# Designing a minibinder against a SnoaL-like domain-containing protein

Target, a SnoaL-like domain-containing protein: MAVPSRDVAEQILRASRAQDTEGFVSLLAPDCRIEWPYRPAGLPAGVQGRERIREFLIGQANGLVTFDEYRNTTIHETIDPEVVIVEYEAHGTVVPTGAPLHQTIIAVLRIRDGLVVSYRDYLNPLVLAEALAGVDSDAMGVPQC

Starting binder: MSRRERVRRALRIIRDAIRYARENGFSDDESLRLFLDAVEAVADKHLGEDAPENDPDIVRFLAMGVYFSLKNRGMTDDNEDLREVLRIARRGV

A model of the two together, with the target as the first chain:
């Protein structure tokens, strides 16, 4: 019997919160795609492929934002057994300024054969943009040719 | 210059900044050292003769992380390697 998608989602979130890059990557299908549909500043539209996601996560480890508290995690199963919706709150800090950051996040995951094939991260881009005000905005932007 | 050549140049710039930082004492914190070592390993992987091309967006993100990490440790924009990393973070590969 296949691992329930809910259990895979719980494992991926646990790895993410522990900053366990190899644990996180081990739960991804080779062709997994992560996306940020609300197009937050300073993040790509998406990252295609497990190895590219590993490299993205490496870059994230000492990035502009750190998160040190996660609360109110809820995992919703859906009528599609492959699809899980996660809600949670993340509290952190903008490193260059010390400003607090509070994200409320919804993520939609598709899981197939015990591995994440799609991870759509609907983080709040307005909260991120406000928190990053005063940081070098040119470094955060999409290409400014 | 081709996209592959631009990506490879960006990775070399990032790697050079990391090496400068290590040589000049800007990476004496263990967490920062491990981060910079990991980024350098990614750069080395993609700078091989037959290496697969890295994603320009991921390289830009790596540049951003390196820039702000080193800036927070006291490297200044007077350093040319750090300025070049910032240019990659701002403008892309």
């Amino acid at each position: 019997m296949a691992v329930p998608s809910r259990d895979v989602a719980e494992q991926i979130l646990r790895a993410s919160r522990a900053q366990d890059t190899e644990g996180f990557v081990s739960l991804l299908a080779p062709d997994c795609r992560i996306e940020w549909p609300y197009r937050p500043a300073g993040l790509p539209a998406g990252v295609q492929g497990r190895e590219r996601i590993r490299e993205f996560l490496i870059g994230q480890a000492n990035g502009l934002v750190t998160f040190d508290e996660y609360r109110n995690t809820t995992i919703h199963e859906t009528i599609d057994p492959e699809v899980v919706i996660v809600e949670y709150e993340a509290h952190g800090t903008v490193v260059p300024t010390g400003a607090p950051l509070h994200q409320t996040i919804i993520a939609v995951l598709r899981i197939r054969d015990g591995l994440v094939v799609s991870y759509r991260d609907y983080l709040n881009p307005l909260v991120l943009a406000e928190a990053l005000a005063g940081v070098d905005s040119d470094a955060m932007g999409v290409p400014q040719c | 210059m081709s996209r592959r050549e631009r990506v490879r140049r960006a990775l070399r710039i990032i790697r050079d900044a990391i090496r400068y930082a290590r040589e000049n004492g800007f990476s004496d914190d263990e967490s920062l050292r491990l981060f910079l070592d990991a980024v350098e390993a990614v750069a080395d992987k993609h700078l091989g003769e037959d290496a697969p091309e890295n994603d320009p967006d991921i390289v830009r993100f790596l540049a951003m992380g390196v820039y702000f990490s080193l800036k927070n440790r006291g490297m200044t924009d007077d350093n040319e390697d750090l300025r070049e990393v910032l240019r990659i973070a701002r403008r892309g590969v």

All structures and binding effects here are computed estimates, untested by experiment.

## Along binder helices 2, 3 and 4

Binder A89, in helix 4, only grazes target A139. Does A89G weaken the interaction?

Yes, it is predicted to, so the starting design remains the baseline. The variant cannot be placed reliably on the target, perhaps because glycine loosens the helix.

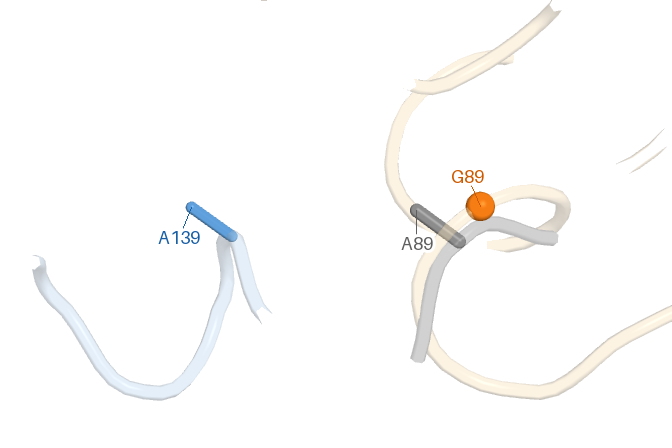
A89G beside target A139, with the old side chain gray, the new one orange and target residues blue. Throughout, dashed lines are the polar contacts of just the one model drawn; the discussion ignores those that don't recur across predictions.

Binder F61, in helix 3, rests against target L43 and F56. Is F61S a help, a hindrance or neither?

A predicted help, and it joins the baseline. S61 still touches target F56 and hydrogen-bonds to its backbone and to target Q60, although binder K45 loses its salt bridge to target E51. A small hydroxyl side chain probably satisfies polar groups that phenylalanine cannot.

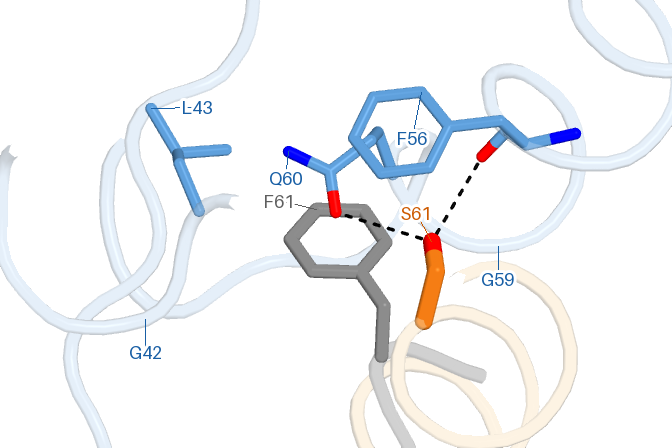
F61S with target L43, F56 and Q60.

Binder V42 lies against target E55, binder F68 against target L64 and P96, and binder R90 against target M140. What word describes the effect of V42N/F68Y/R90N?

Decline, and a steep predicted one. No dependable binding arrangement emerges. Added polarity at 42 and 68 may spoil their packing, but the three swaps cannot be judged separately.

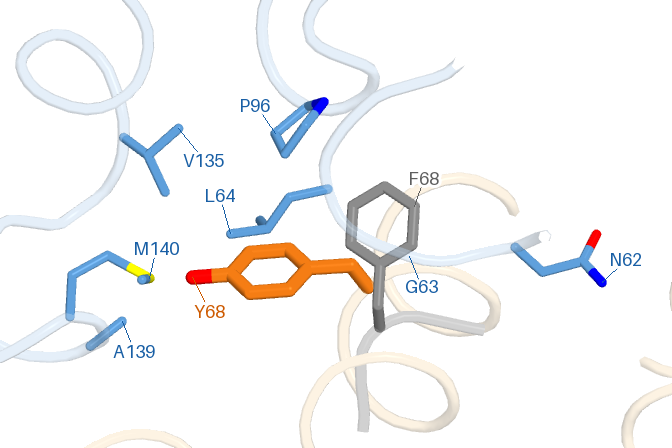
F68Y near target L64, P96 and M140.

Binder K45, in helix 2, forms a salt bridge with target E55. Is K45V worth pursuing?

No, it is predicted to bind far worse, and its placement becomes uncertain. Valine cannot pair with glutamate and suits helices less well, and either could matter.

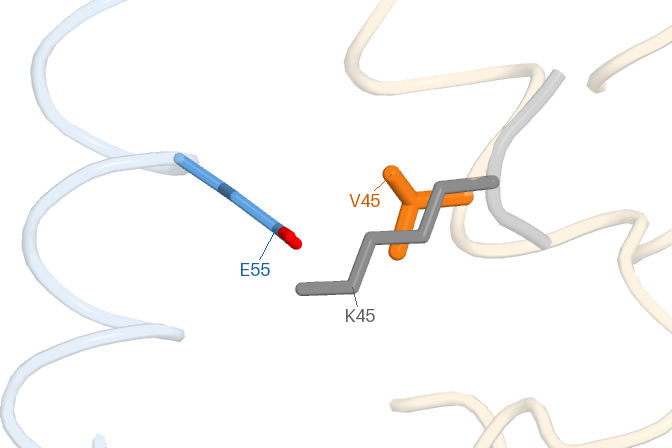
K45V laid onto the baseline pose, beside target E55.

Binder V39 brushes target I58, while the binder's own I58 sits against target R52, E55 and F56. Binder L62 skims target E55, I58 and G59. What is the expected effect of V39I/I58L/L62Y?

Binding is expected to diminish sharply. The model finds no convincing fit, suggesting that at least one larger or reshaped side chain crowds this patch.

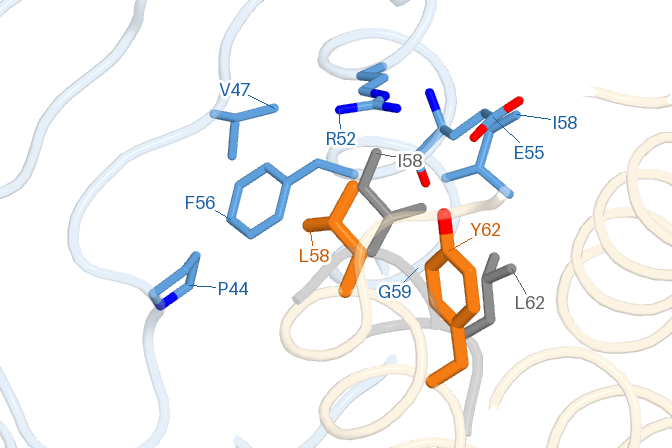
I58L and L62Y near target R52, E55, F56 and G59.

Binder R87, in helix 4, has no lasting contact with the target. Does R87L improve binding?

Yes, predicted binding goes up, and the swap is carried forward with F61S. L87 makes no lasting contact either, so the interface does not explain the gain.

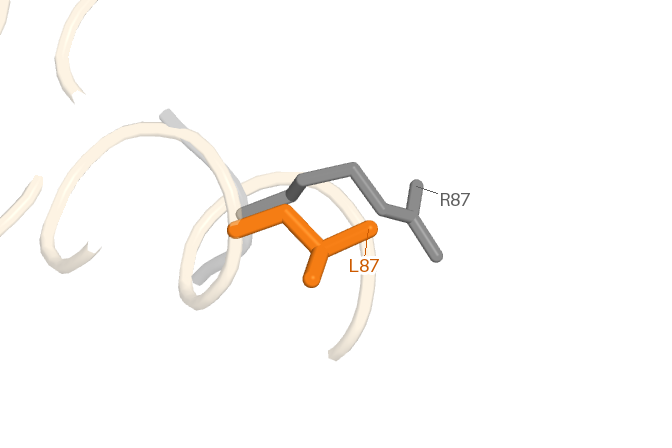
R87L, with no target residue near enough to draw.

## Helix 3 and the outskirts of the interface

In this baseline, binder G25 (loop), M64 (helix 3) and D81 (helix 4) all lack consistent target contacts. Does G25A/M64Y/D81I weaken the interaction?

No, the modeled interaction tightens greatly, and all three swaps enter the baseline. Y64 nestles against target Q60, G63 and M140 and hydrogen-bonds to the backbone of target L64. Binder G65 gains a backbone hydrogen bond with target G59, binder V42 reaches target I58, and binder F68 trades target P96 for G63. Since A25 and I81 make no consistent contact, tyrosine's ring and hydroxyl are the likeliest cause, though this design does not isolate them.

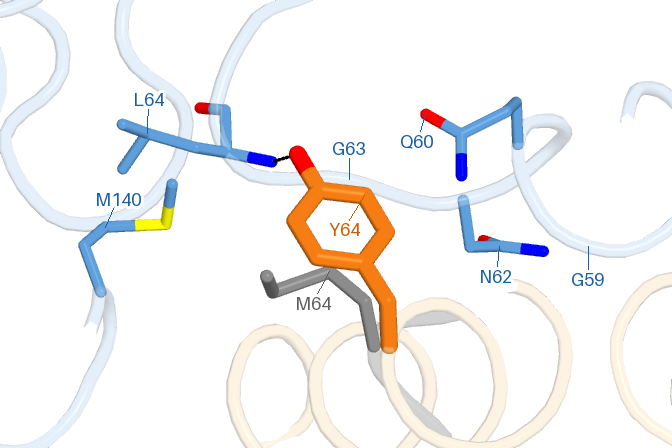
M64Y among target Q60, G63, L64 and M140.

Binder N54, in a loop, has no stable target contact at this stage. Is N54L a help, a hindrance or neither?

A large predicted hindrance. L54 merely grazes target R52 and E55, while binder V42 loses target I58 and binder Y64 loses target Q60 and G63. Leucine may suit these charged surroundings poorly or reshape the loop.

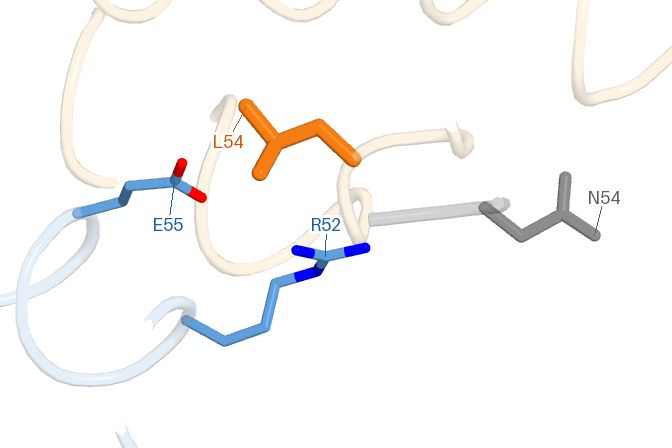
N54L near target R52 and E55, with the old binder laid onto the new pose.

Binder I18, in helix 1, does not engage the target. What does I18V do to binding?

Decline is the prediction. V18 does not engage it either, yet binder V42 loses target I58. A smaller side chain might alter the binder's internal packing.

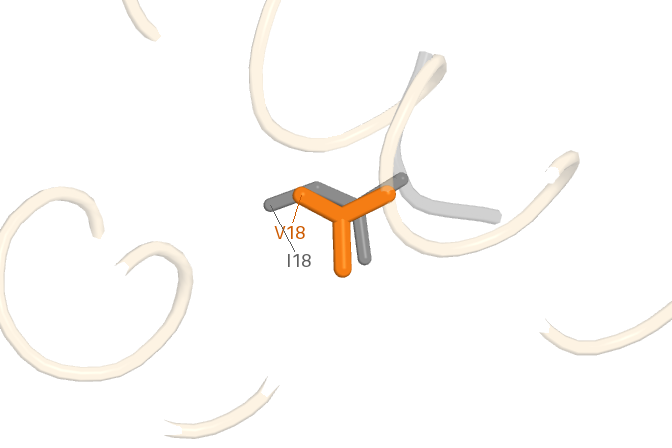
I18V, with no target residue within drawing range.

## Opposite target G59, N62 and D138

Binder G65, in helix 3, shares a backbone hydrogen bond with target G59. Is G65K worth pursuing?

No, modeled binding is much worse, with no trustworthy placement. The two backbones probably approach too closely to admit a long side chain.

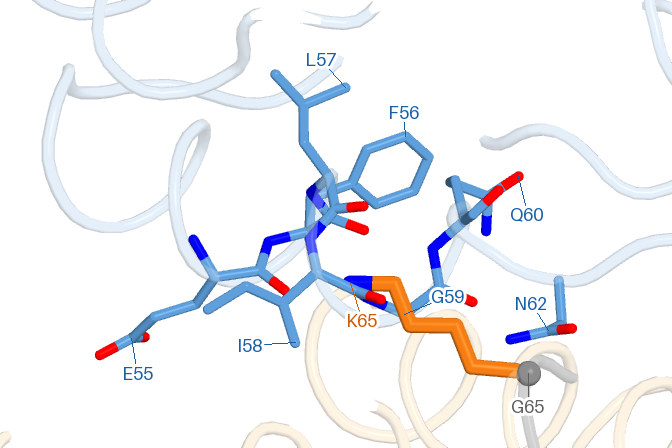
G65K laid onto the baseline pose, near target I58, G59 and Q60.

Binder D57 touches target P44, binder G65 hydrogen-bonds to target G59, and binder S69 touches target N62. What effect is expected from D57Y/G65Y/S69L?

Binding is expected to fall greatly, and the complex cannot be modeled with confidence. Crowding at 65 would agree with G65K, though the other swaps may contribute.

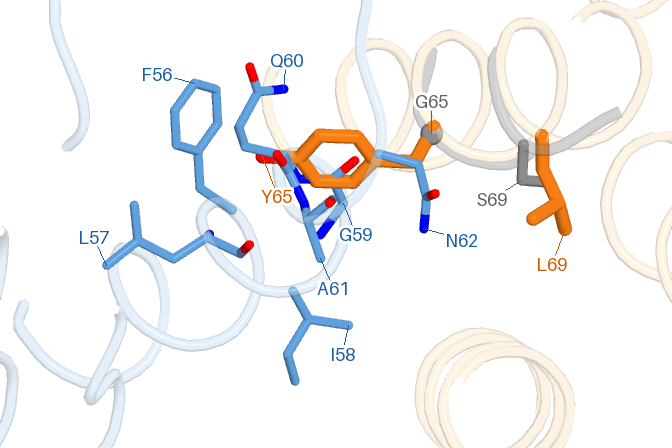
G65Y and S69L laid onto the baseline pose, near target G59 and N62.

Binder R73 brushes target N62, binder D77 lies near the similarly charged target D136 and D138, and binder R90 forms a salt bridge with target D138. Does R73H/D77Y/R90L improve binding?

No, predicted binding is far worse. H73 and Y77 hold no contacts, and L90 only skims target M140. Losing the salt bridge may outweigh any relief from repulsion, but the effects are entangled.

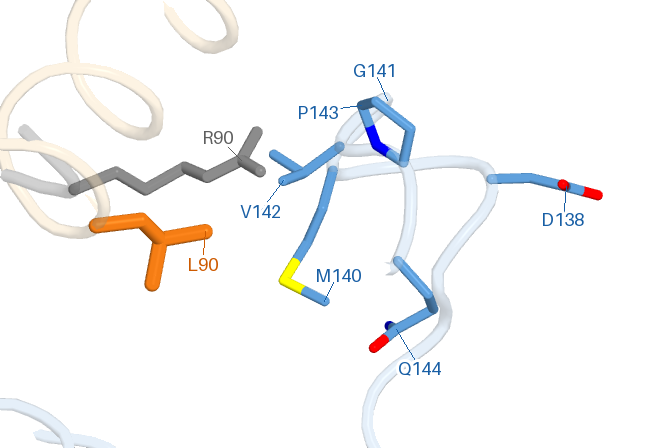
R90L near target D138 and M140.

## The middle of binder helix 3

Binder S61 hydrogen-bonds to target F56 and Q60, binder Y64 engages target Q60, G63, L64 and M140, and binder I81 has no regular target partner. Does S61F/Y64M/I81D weaken the interaction?

Yes, restoring these starting residues weakens it greatly in the model. F61 lies against target G42, L43 and F56, while M64 hardly reaches target L64. Binder N54 and F68 regain target E55 and P96, respectively, but binder V42 loses target I58, and binder G65 and N72 lose their bonds to the target backbone. Hydrophobic packing apparently cannot replace those hydrogen bonds.

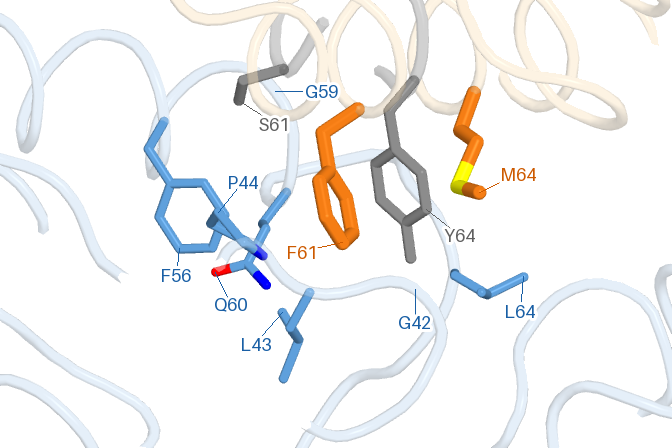
S61F and Y64M with target L43, F56, Q60 and L64.

Binder L62 only skims target E55 and G59. Is L62A a help, a hindrance or neither?

A severe predicted hindrance, leaving no reliable placement. Such light contacts do not explain the loss. Leucine may brace the binder's own helices, and a need for its particular shape would also fit the design containing L62Y.

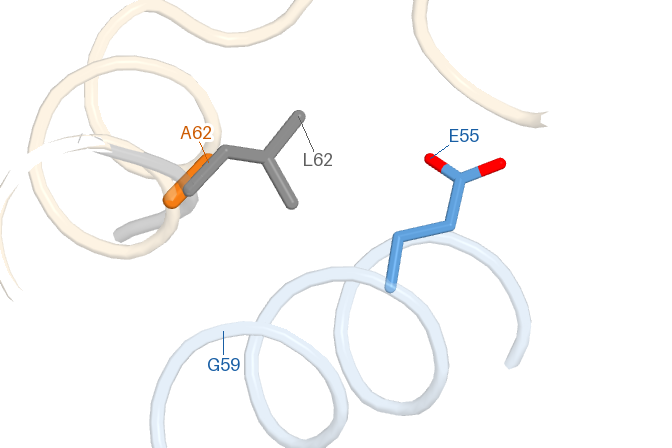
L62A laid onto the baseline pose, beside target E55 and G59.

Binder Y67 lightly touches target A139. What verdict sums up Y67W?

Decline, predicted to be large. W67 sits more fully against target A139 and binder F68 regains target P96, but binder Y64 loses target Q60 and G63, and binder V42 loses target I58. The larger ring may tilt the binder away from more valuable contacts.

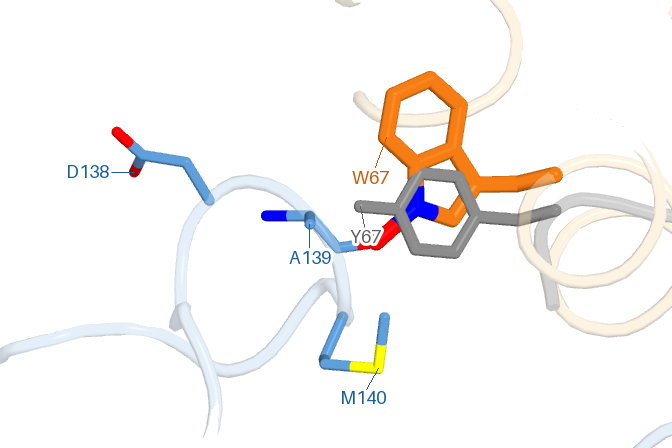
Y67W beside target D138, A139 and M140.

Binder Y64 fits against target Q60, G63 and M140 and hydrogen-bonds to the backbone of target L64. Is Y64R worth pursuing?

No, it is expected to bind much worse. The binder shifts, R64 only brushes target I58, G59, Q60, N62 and G63, and binder V42, G65 and F68 each lose a contact. Arginine can donate hydrogen bonds, but its flexible, charged chain seems a poor substitute for the ring.

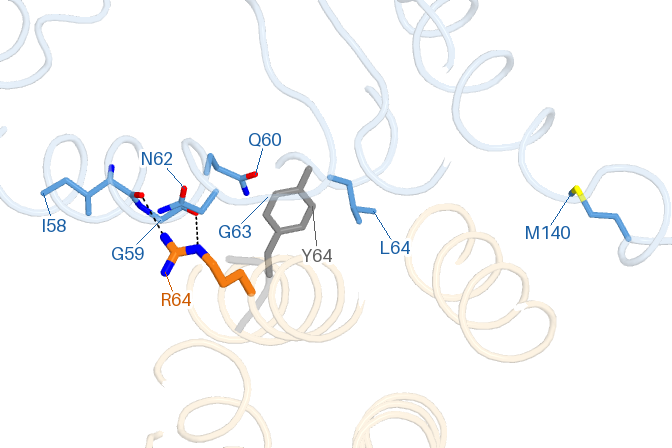
Y64R near target G59, Q60, N62 and G63.

Starting from the same Y64 contacts, what is the expected effect of Y64S?

Binding is expected to diminish greatly, with no clear docking arrangement. Serine keeps a hydroxyl but presumably cannot reach the target backbone or fill the ring's space.

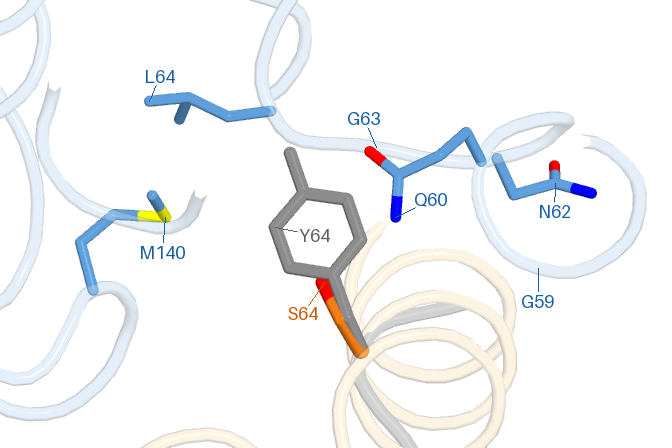
Y64S laid onto the baseline pose, near target Q60, G63, L64 and M140.

Binder Y64 spans target Q60, G63, L64 and M140, binder Y67 grazes target A139, and binder D77 sits near target D136 and D138. Does Y64I/Y67A/D77K improve binding?

No, computed binding drops steeply. I64 scarcely meets target L64, while A67 and K77 make no lasting contact, so the reversed charge earns no salt bridge. Binder G65 and N72 lose their bonds to the target backbone, and binder V42 loses target I58. Given the single swaps at 64, losing that tyrosine could be enough.

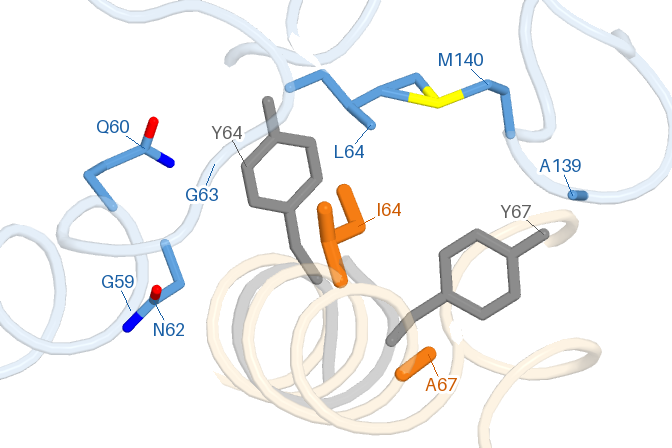
Y64I and Y67A near target L64, A139 and M140.

Binder S61 touches target F56 and hydrogen-bonds to its backbone and to target Q60. Does S61K weaken the interaction?

Yes, the predicted weakening is large. The binder adopts a different pose, with K61 against target Q60 and G63 and serine's hydrogen bonds gone. Like phenylalanine, lysine is probably too big for this spot.

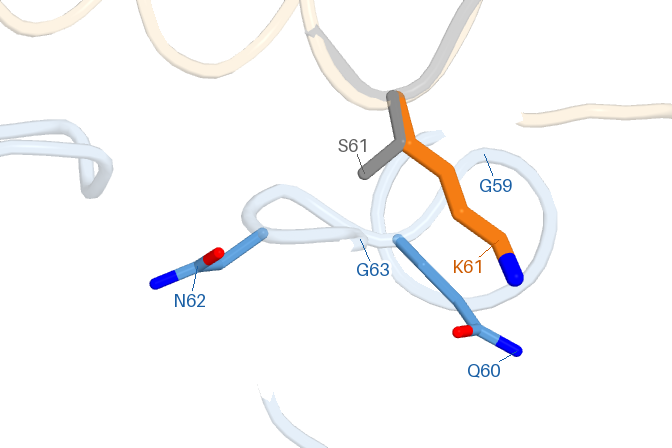
S61K near target Q60 and G63, with the old binder laid onto the new pose.

## The whole interface

The best design carries G25A/F61S/M64Y/D81I/R87L. Its interface is modeled with confidence, and it is predicted to bind far better than the starting binder.

Final binder: MSRRERVRRALRIIRDAIRYARENAFSDDESLRLFLDAVEAVADKHLGEDAPENDPDIVRSLAYGVYFSLKNRGMTDDNEILREVLLIARRGV

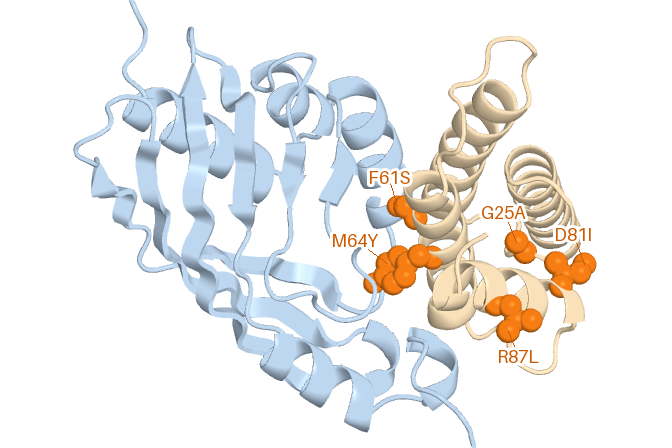
The final complex, with the target pale blue, the binder pale orange and side chains changed from the start as orange spheres.

The predictions favor a binder whose helix 3 lies close along target F56 to L64 and hydrogen-bonds to that backbone. This calls for a small polar serine at binder position 61, tyrosine's ring and hydroxyl at 64, and glycine at 65. Binder N72 adds a bond to the backbone of target G63, and hydrophobic binder F35, V42, I58 and F68 supply the surrounding packing.

At the edges, the models favor complementary charges, pairing binder K45 with target E55, binder D55 with target R52, and binder R83 and R90 with target D138. Of these, only K45 is tested alone.

The predictions argue against bulk at binder positions 61 and 65, replacing Y64, tryptophan at 67, valine at 45 and glycine at 89. They also favor keeping binder I18, N54 and L62, because a residue with little target contact is not necessarily free to change.